# Fitting a helical minibinder to the sheet of CyaY

An exposed β-sheet is awkward to bind. It offers little depth for burying side chains, and its nonpolar patches lie among polar groups that must give up water when covered. The target here, the iron-sulfur cluster assembly protein CyaY from Rhodospirillaceae, presented such a surface, bordered by loops and a short helix.

Target sequence: MTMDLSRFNTLADDTIEAIADKVDDLLGDKIDADLQGGILTMTIGGGGGQYVVNKNGPMRQVWLASPVSGAWHFEWDESGHWLSTREPKLALDAILAQELNDRFGVTVAF

Starting minibinder, 87 residues: GAEEYAGLSAEELKRRFEAALAGEGSLETRAALGHAFARKIALAYGNSPGDFDSIFERAKGFVDEDTREVLQDVHLQVKVLYDNLNR

In silico complex, binder last:
Amino acid sequence: MTMDLSRFNTLADDTIEAIADKVDDLLGDKIDADLQGGILTMTIGGGGGQYVVNKNGPMRQVWLASPVSGAWHFEWDESGHWLSTREPKLALDAILAQELNDRFGVTVAF
Amino acid sequence: GAEEYAGLSAEELKRRFEAALAGEGSLETRAALGHAFARKIALAYGNSPGDFDSIFERAKGFVDEDTREVLQDVHLQVKVLYDNLNR
């Protein structure tokens, strides 16, 4: 069953906003988090690359471009996680937390 | 996903991508082929940066609204990944 578009937008927007807020709070001195038009761009200082998180309504997916791990697409799992569409099945928040913790030596949880 | 198409030539990816757009290809297939094709041609993004963008802008002009939105997001994602590799 395809998720209702309005419900998808609420869940995806809330997720993306929460990521932006957490990164700004914990890593704002190292990462410039900019959320415009539903697209979150997180630019790492010193030429460290750029994360982009956006949503795709037609497919009911959240998409991640990572300078570390590349492209990911996620679907909402009714257990309460955005899970990758490809193997390995990983949660969006887990991928971001691991990569940012590895880069900056801080514990970040989303 | 796009991984299953990674071994195909740019010419073959273009043919399959265009066929998926013209036929009854699912949004998933169109996204996967679009992503694989875009990644393959990004390596030719040298002296003609407009060629990469114009291929996607042309494709967007001839498809339904849902497919156009998917192609916009594929375009964005691959451009970011390409820029990350070349920084």

Every structure and outcome described here was predicted, and none came from a binding measurement.

The binder's fifth helix lay across the sheet, running from target Pro58 and Met59, past Trp63, toward Gly47 to Gly49. Its third helix also touched Pro58 and Met59. Each candidate was made from the working design, the best so far, and compared with it.

## L27K/E28D/H35R

This candidate was expected to be a weaker binder and was set aside. Binder Leu27 had rested against target Pro58 and Met59, and binder Glu28 against Met59, but neither replacement kept a steady contact. The new Arg35 reached that methionine, apparently too little compensation for the lost packing.

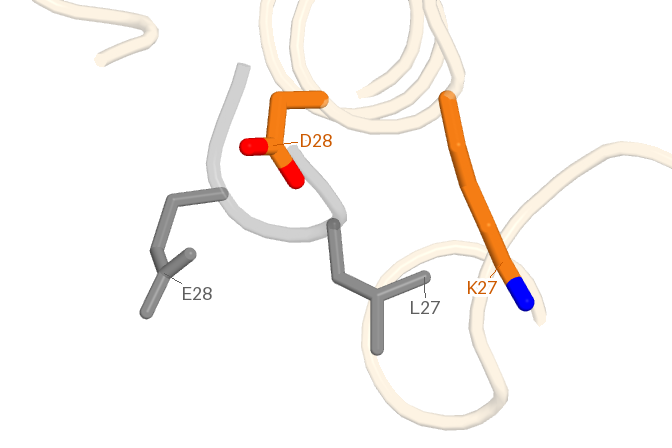
L27K/E28D, with the old binder overlaid on the new pose, old side chains gray and new ones orange; target residues, blue in close-ups, are too distant to appear. Throughout, dashed lines are the polar contacts of just the one model drawn; the text goes by what most predictions agree on, which may be fewer bonds.

## H35R/V74I/L76R

A much weaker binder was expected, and the mutations were dropped. Binder Val74 had touched target Trp63, and binder Leu76 target Ile39. The candidate could not be placed reliably on the target. A charge beside nonpolar Ile39 was a plausible cause, though it was not tested alone.

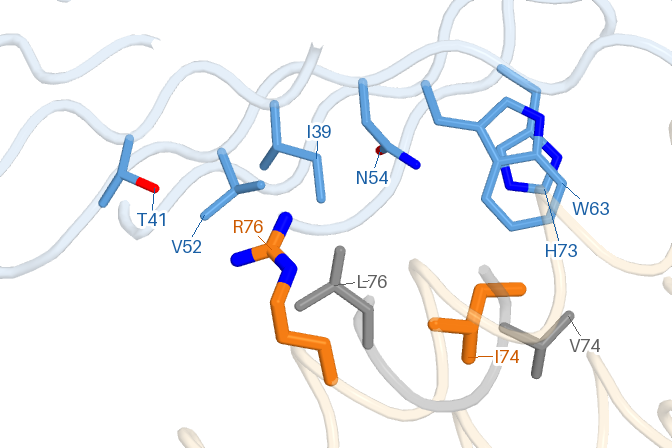
L76R and V74I, overlaid on the earlier pose, near target Ile39, Val52, Asn54 and Trp63.

## E69Q/Q77F

This pair was also rejected as a much weaker predicted binder. Binder Glu69 had leaned on target Pro58, while binder Gln77 had packed against target Trp63 and Ala71 and hydrogen-bonded to His73 and the Leu64 backbone. No dependable pose emerged, perhaps because a phenylalanine side chain can form neither bond.

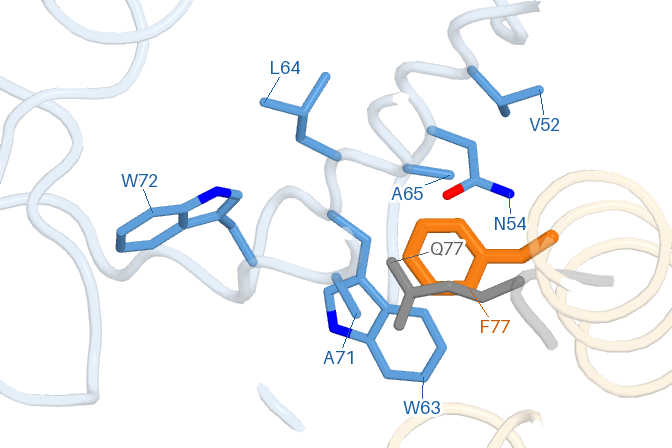
Q77F among target Trp63, Leu64, Ala65 and Ala71.

## E69Y/V70I/Q77A

The candidate was expected to be a far weaker binder and was discarded. Its placement was uncertain. Alanine removed the amide of binder Gln77, while the other mutations enlarged side chains by the target's short helix. Both replacements of Gln77 suggested that its hydrogen bonds mattered, although each came with other changes.

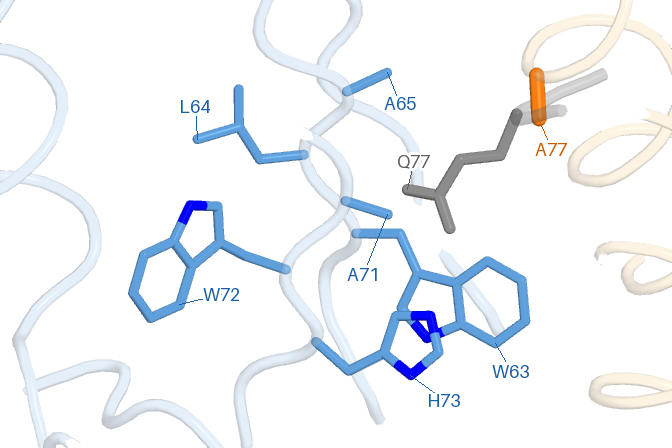
Q77A beside target Trp63, Leu64, Ala71 and His73.

## L27M/N84R

These mutations gave a much weaker expected binder and were not kept. Binder Leu27 had touched the target's short helix, and binder Asn84 had bonded to the target's Gln50 backbone while resting on Pro67. No convincing pose was found; arginine may have been too long to reproduce that backbone bond.

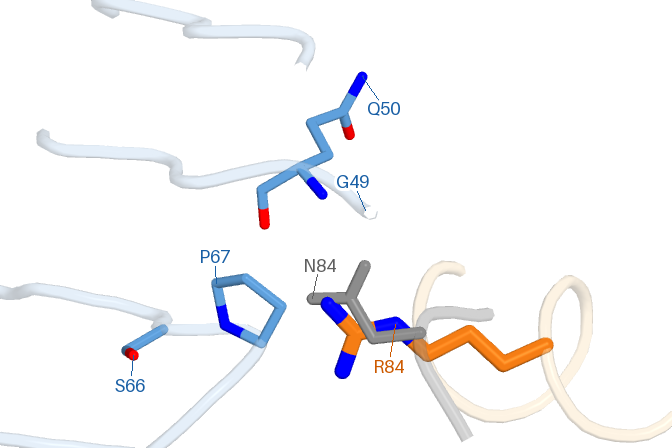
N84R, overlaid on the earlier pose, near target Gln50 and Pro67.

## A31G/N84T

Again a far weaker binder was expected, so the starting sequence remained the working design. Glycine removed the methyl group with which binder Ala31 had met target Met59, and threonine has less reach than the binder's Asn84. Both can also destabilize helices, but without a reliable pose these explanations stayed tentative.

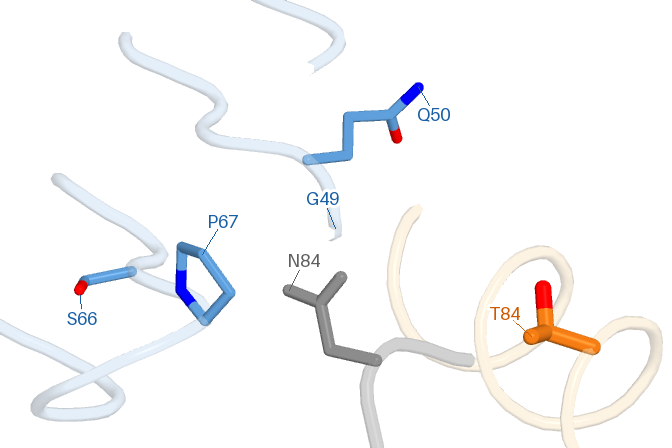
N84T, overlaid on the earlier pose, near target Gly49, Gln50, Ser66 and Pro67.

## D73N/V74I

This candidate was expected to be a stronger binder and became the working design. Binder Asn73 kept aspartate's hydrogen bonds to target Asn54 and Asn56 and added one to the Lys55 backbone. An amide can donate a hydrogen bond where a carboxylate cannot, which probably explained the addition. Binder Ile74 met target Trp63 as valine had, with a larger nonpolar surface. Elsewhere, binder His35 reached that ring and binder Glu69 bonded to the target's Gly57 backbone.

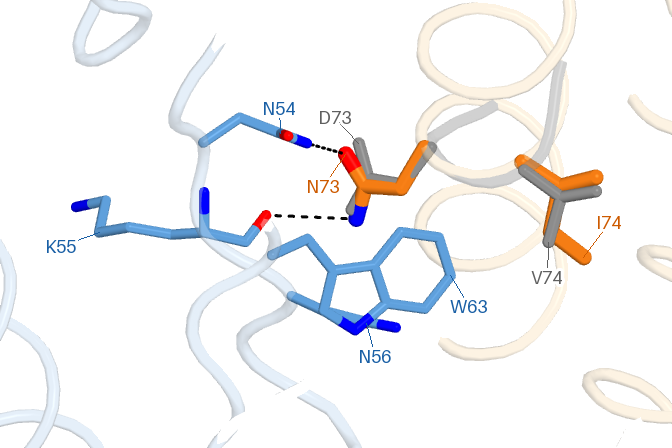
D73N/V74I with target Asn54, Lys55, Asn56 and Trp63.

## E3K/L81K

The prediction was for a much weaker binder, and both lysines were rejected. Binder position 3 only grazed target Arg86 before and after. Binder Leu81, however, had covered target Ala65, Gly70 and Ala71, and lysine made no lasting contact there. This patch of small, uncharged residues probably offered nothing to offset burying a charge.

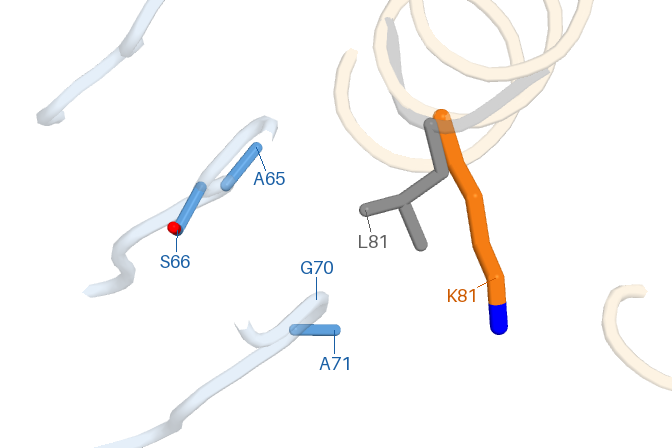
L81K near target Ala65, Ser66, Gly70 and Ala71.

## R30A/N73D

Expected to be a far weaker binder, this candidate was dropped. Binder position 30 had no steady target contact in either form. Returning binder position 73 to aspartate removed the bond to the target's Lys55 backbone, and the third helix lost packing. This supported a role for the amide, though an indirect effect of R30A remained possible.

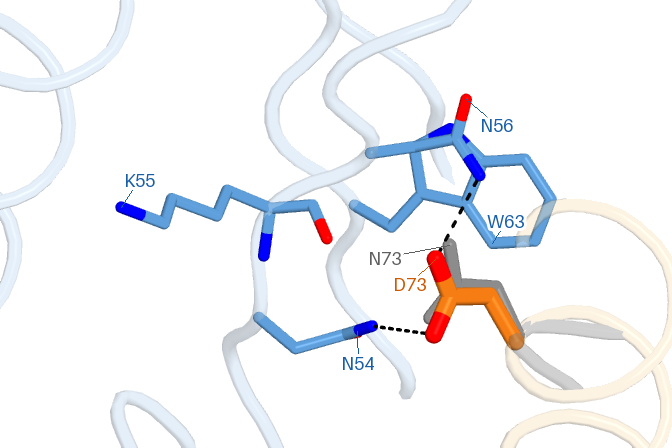
N73D with target Asn54, Lys55, Asn56 and Trp63.

## L27M/D66I/N73E

This combination, too, was discarded as a much weaker expected binder. Binder Leu27 and Asp66 had both touched target Pro58. Glutamate replaced the binder's Asn73 with a longer, charged side chain lacking a donor. That may have disrupted the polar network, but no trustworthy pose was available to show it.

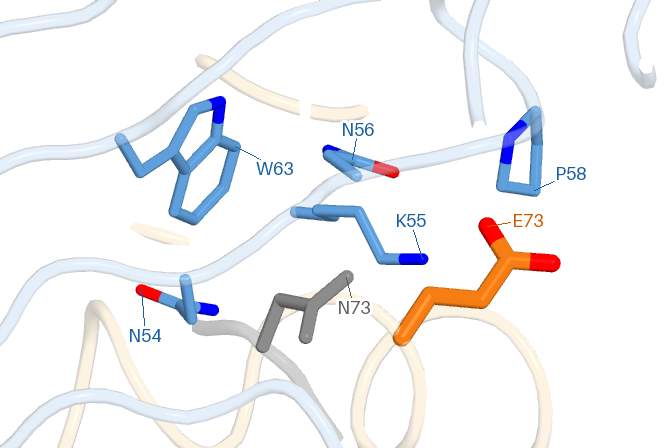
N73E, overlaid on the earlier pose, near target Asn54, Lys55, Asn56 and Trp63.

## H35I/N73M

A weaker binder was expected, and the working design stood. Binder Ile35 kept histidine's contact with target Trp63 and added target His73. Binder Met73 lay against target Asn54, Lys55, Asn56 and Trp63 but formed none of asparagine's hydrogen bonds. Filling this polar site was apparently not enough.

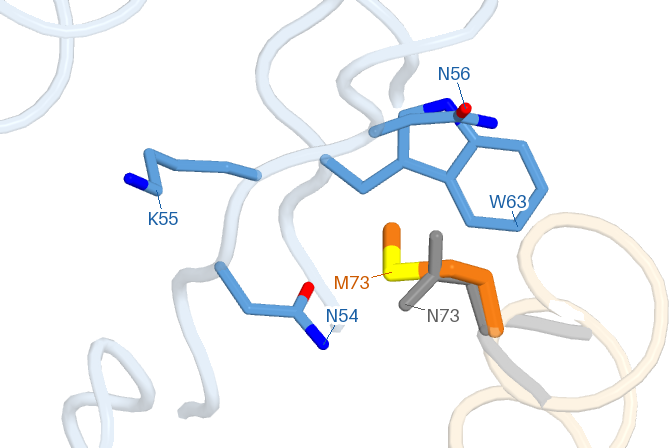
N73M with target Asn54, Lys55, Asn56 and Trp63.

## H35Y/F62L

The pair was expected to make a stronger binder, and both mutations were carried forward. Binder Tyr35 spanned target Trp63 and His73, where histidine had met only Trp63. Binder position 62 had no steady target contact before or after. The larger ring may have supplied the gain, which came even though binder Asn73 lost its hydrogen bond to target Asn56.

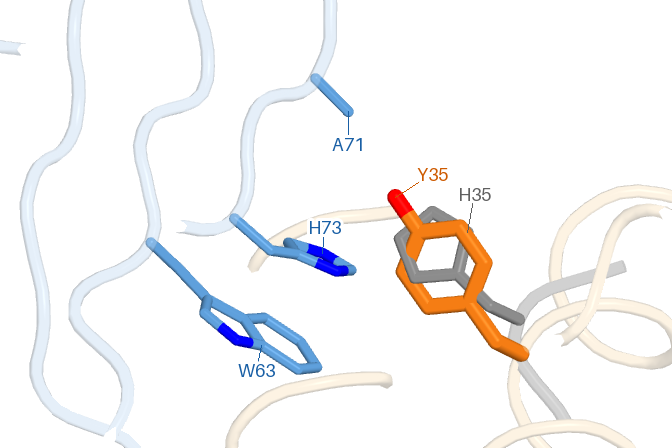
H35Y beside target Trp63, Ala71 and His73.

## N73D/I74V

This double reversion was expected to be a much weaker binder and was not adopted. Binder Asp73 regained the bond to target Asn56 but lost the one to the Lys55 backbone. Binder Val74 still touched target Trp63, while binder Gln77 traded its bonds to target Leu64 and His73 for one to Asn54. The Asn73/Ile74 pair thus seemed to help position its neighbors in the binder.

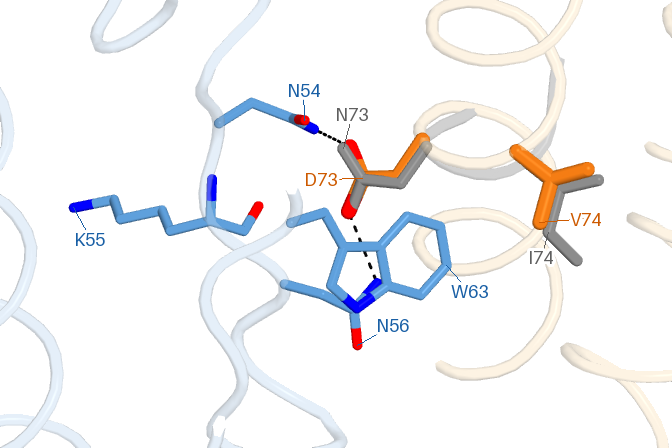
N73D/I74V with target Asn54, Lys55, Asn56 and Trp63.

## R39L/I74Y/R87S

A far weaker binder was predicted, so none of these mutations was kept. Binder Arg87 had bonded to the target's Gly48 backbone and lain along Gly48 and Gly49; serine lost those contacts, probably for lack of reach. Binder Arg39 had only brushed target Ala71, and leucine made no steady contact. Binder Tyr74 still met target Trp63, but binder Tyr35 no longer did, possibly through crowding.

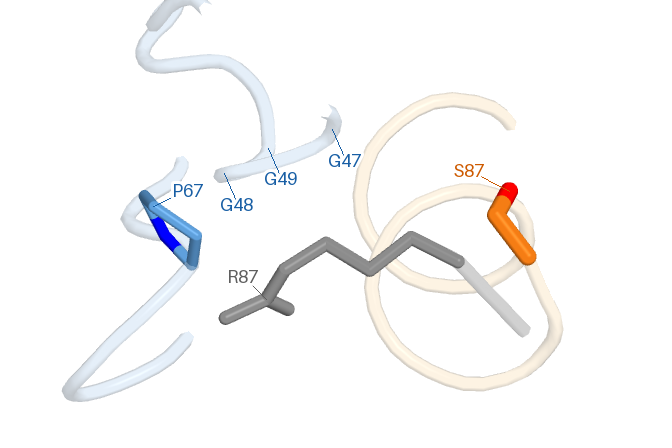
R87S near target Gly47, Gly48, Gly49 and Pro67.

## L21M/N47I/S54A

This candidate was expected to be a stronger binder and replaced the working design. None of the original residues had made steady target contact, nor did binder Met21 or Ala54. Ile47, in a binder loop, now packed against target Ala71 and Arg86. Nearby, binder Tyr45 met target Gly70, and binder Asp51 hydrogen-bonded to target His73 and Thr85. This new patch plausibly outweighed the packing lost by binder Leu27, Ala31 and Tyr35.

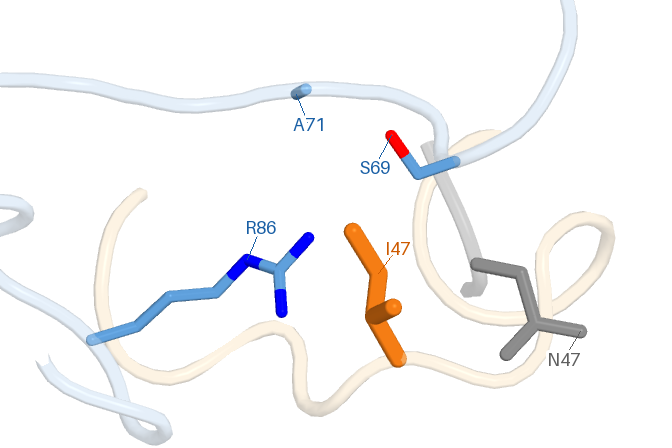
N47I, with the old binder overlaid on the new pose, near target Ser69, Ala71 and Arg86.

## A6E/I74V

The outcome was a much weaker expected binder, and the working design was retained. Binder position 6 made no steady target contact either way, and binder Val74 still touched target Trp63, so the local contacts did not explain the drop. Binder Tyr45 and Ile47 lost their packing, hinting that the smaller valine altered how the binder sat.

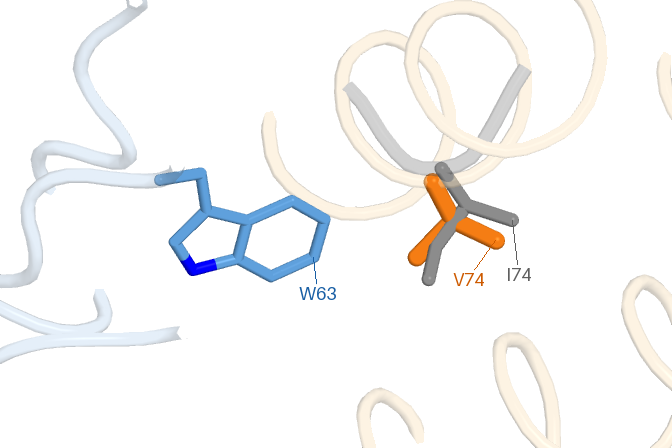
I74V beside target Trp63.

## The resulting design

The best design carried D73N/V74I, H35Y/F62L and L21M/N47I/S54A. It was expected to be a far stronger binder than the start, and its interface was modelled with confidence.

Final sequence: GAEEYAGLSAEELKRRFEAAMAGEGSLETRAALGYAFARKIALAYGISPGDFDAIFERAKGLVDEDTREVLQNIHLQVKVLYDNLNR

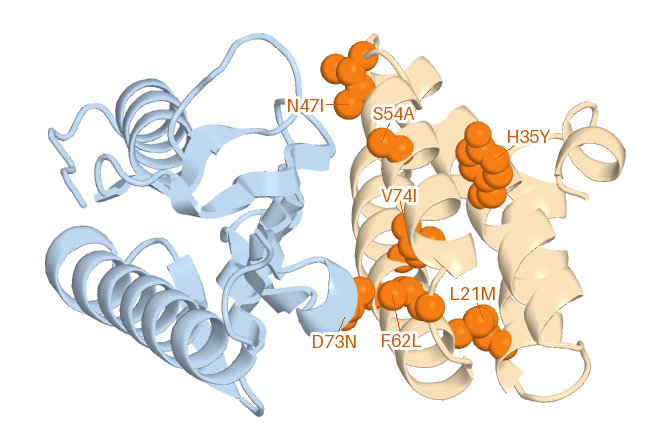
The final complex, with the target pale blue, the binder pale orange and side chains that differ from the start as orange spheres.

## What the target asked of a binder

Because mutations came in groups, preferences at single positions remained inferences. On the binder's fifth helix, the predictions favored neutral amides at Asn73, Gln77 and Asn84, which bonded to the target backbone at Lys55, Leu64 and Gln50, respectively. Between them they favored aliphatic side chains: Ile74 on target Trp63, Leu76 on target Ile39, and Leu81 over target Ala65, Gly70 and Ala71. Beyond the helix, the binder's long Arg87 reached the target's glycine run.

A second patch combined nonpolar binder Ile47 with hydrogen-bonding Asp51. In the final model, binder Phe52 and Ile55 also packed around target His73, and binder Arg58 formed a salt bridge with target Glu75, although these binder positions were never varied.

The predictions disfavored candidates with an acid or methionine at binder position 73, valine or tyrosine at 74, a positive charge at 76 or 81, a short side chain at 87, or no amide at 77 or 84. Overall, they favored amides facing the target's exposed backbone, with closely fitted nonpolar side chains around them.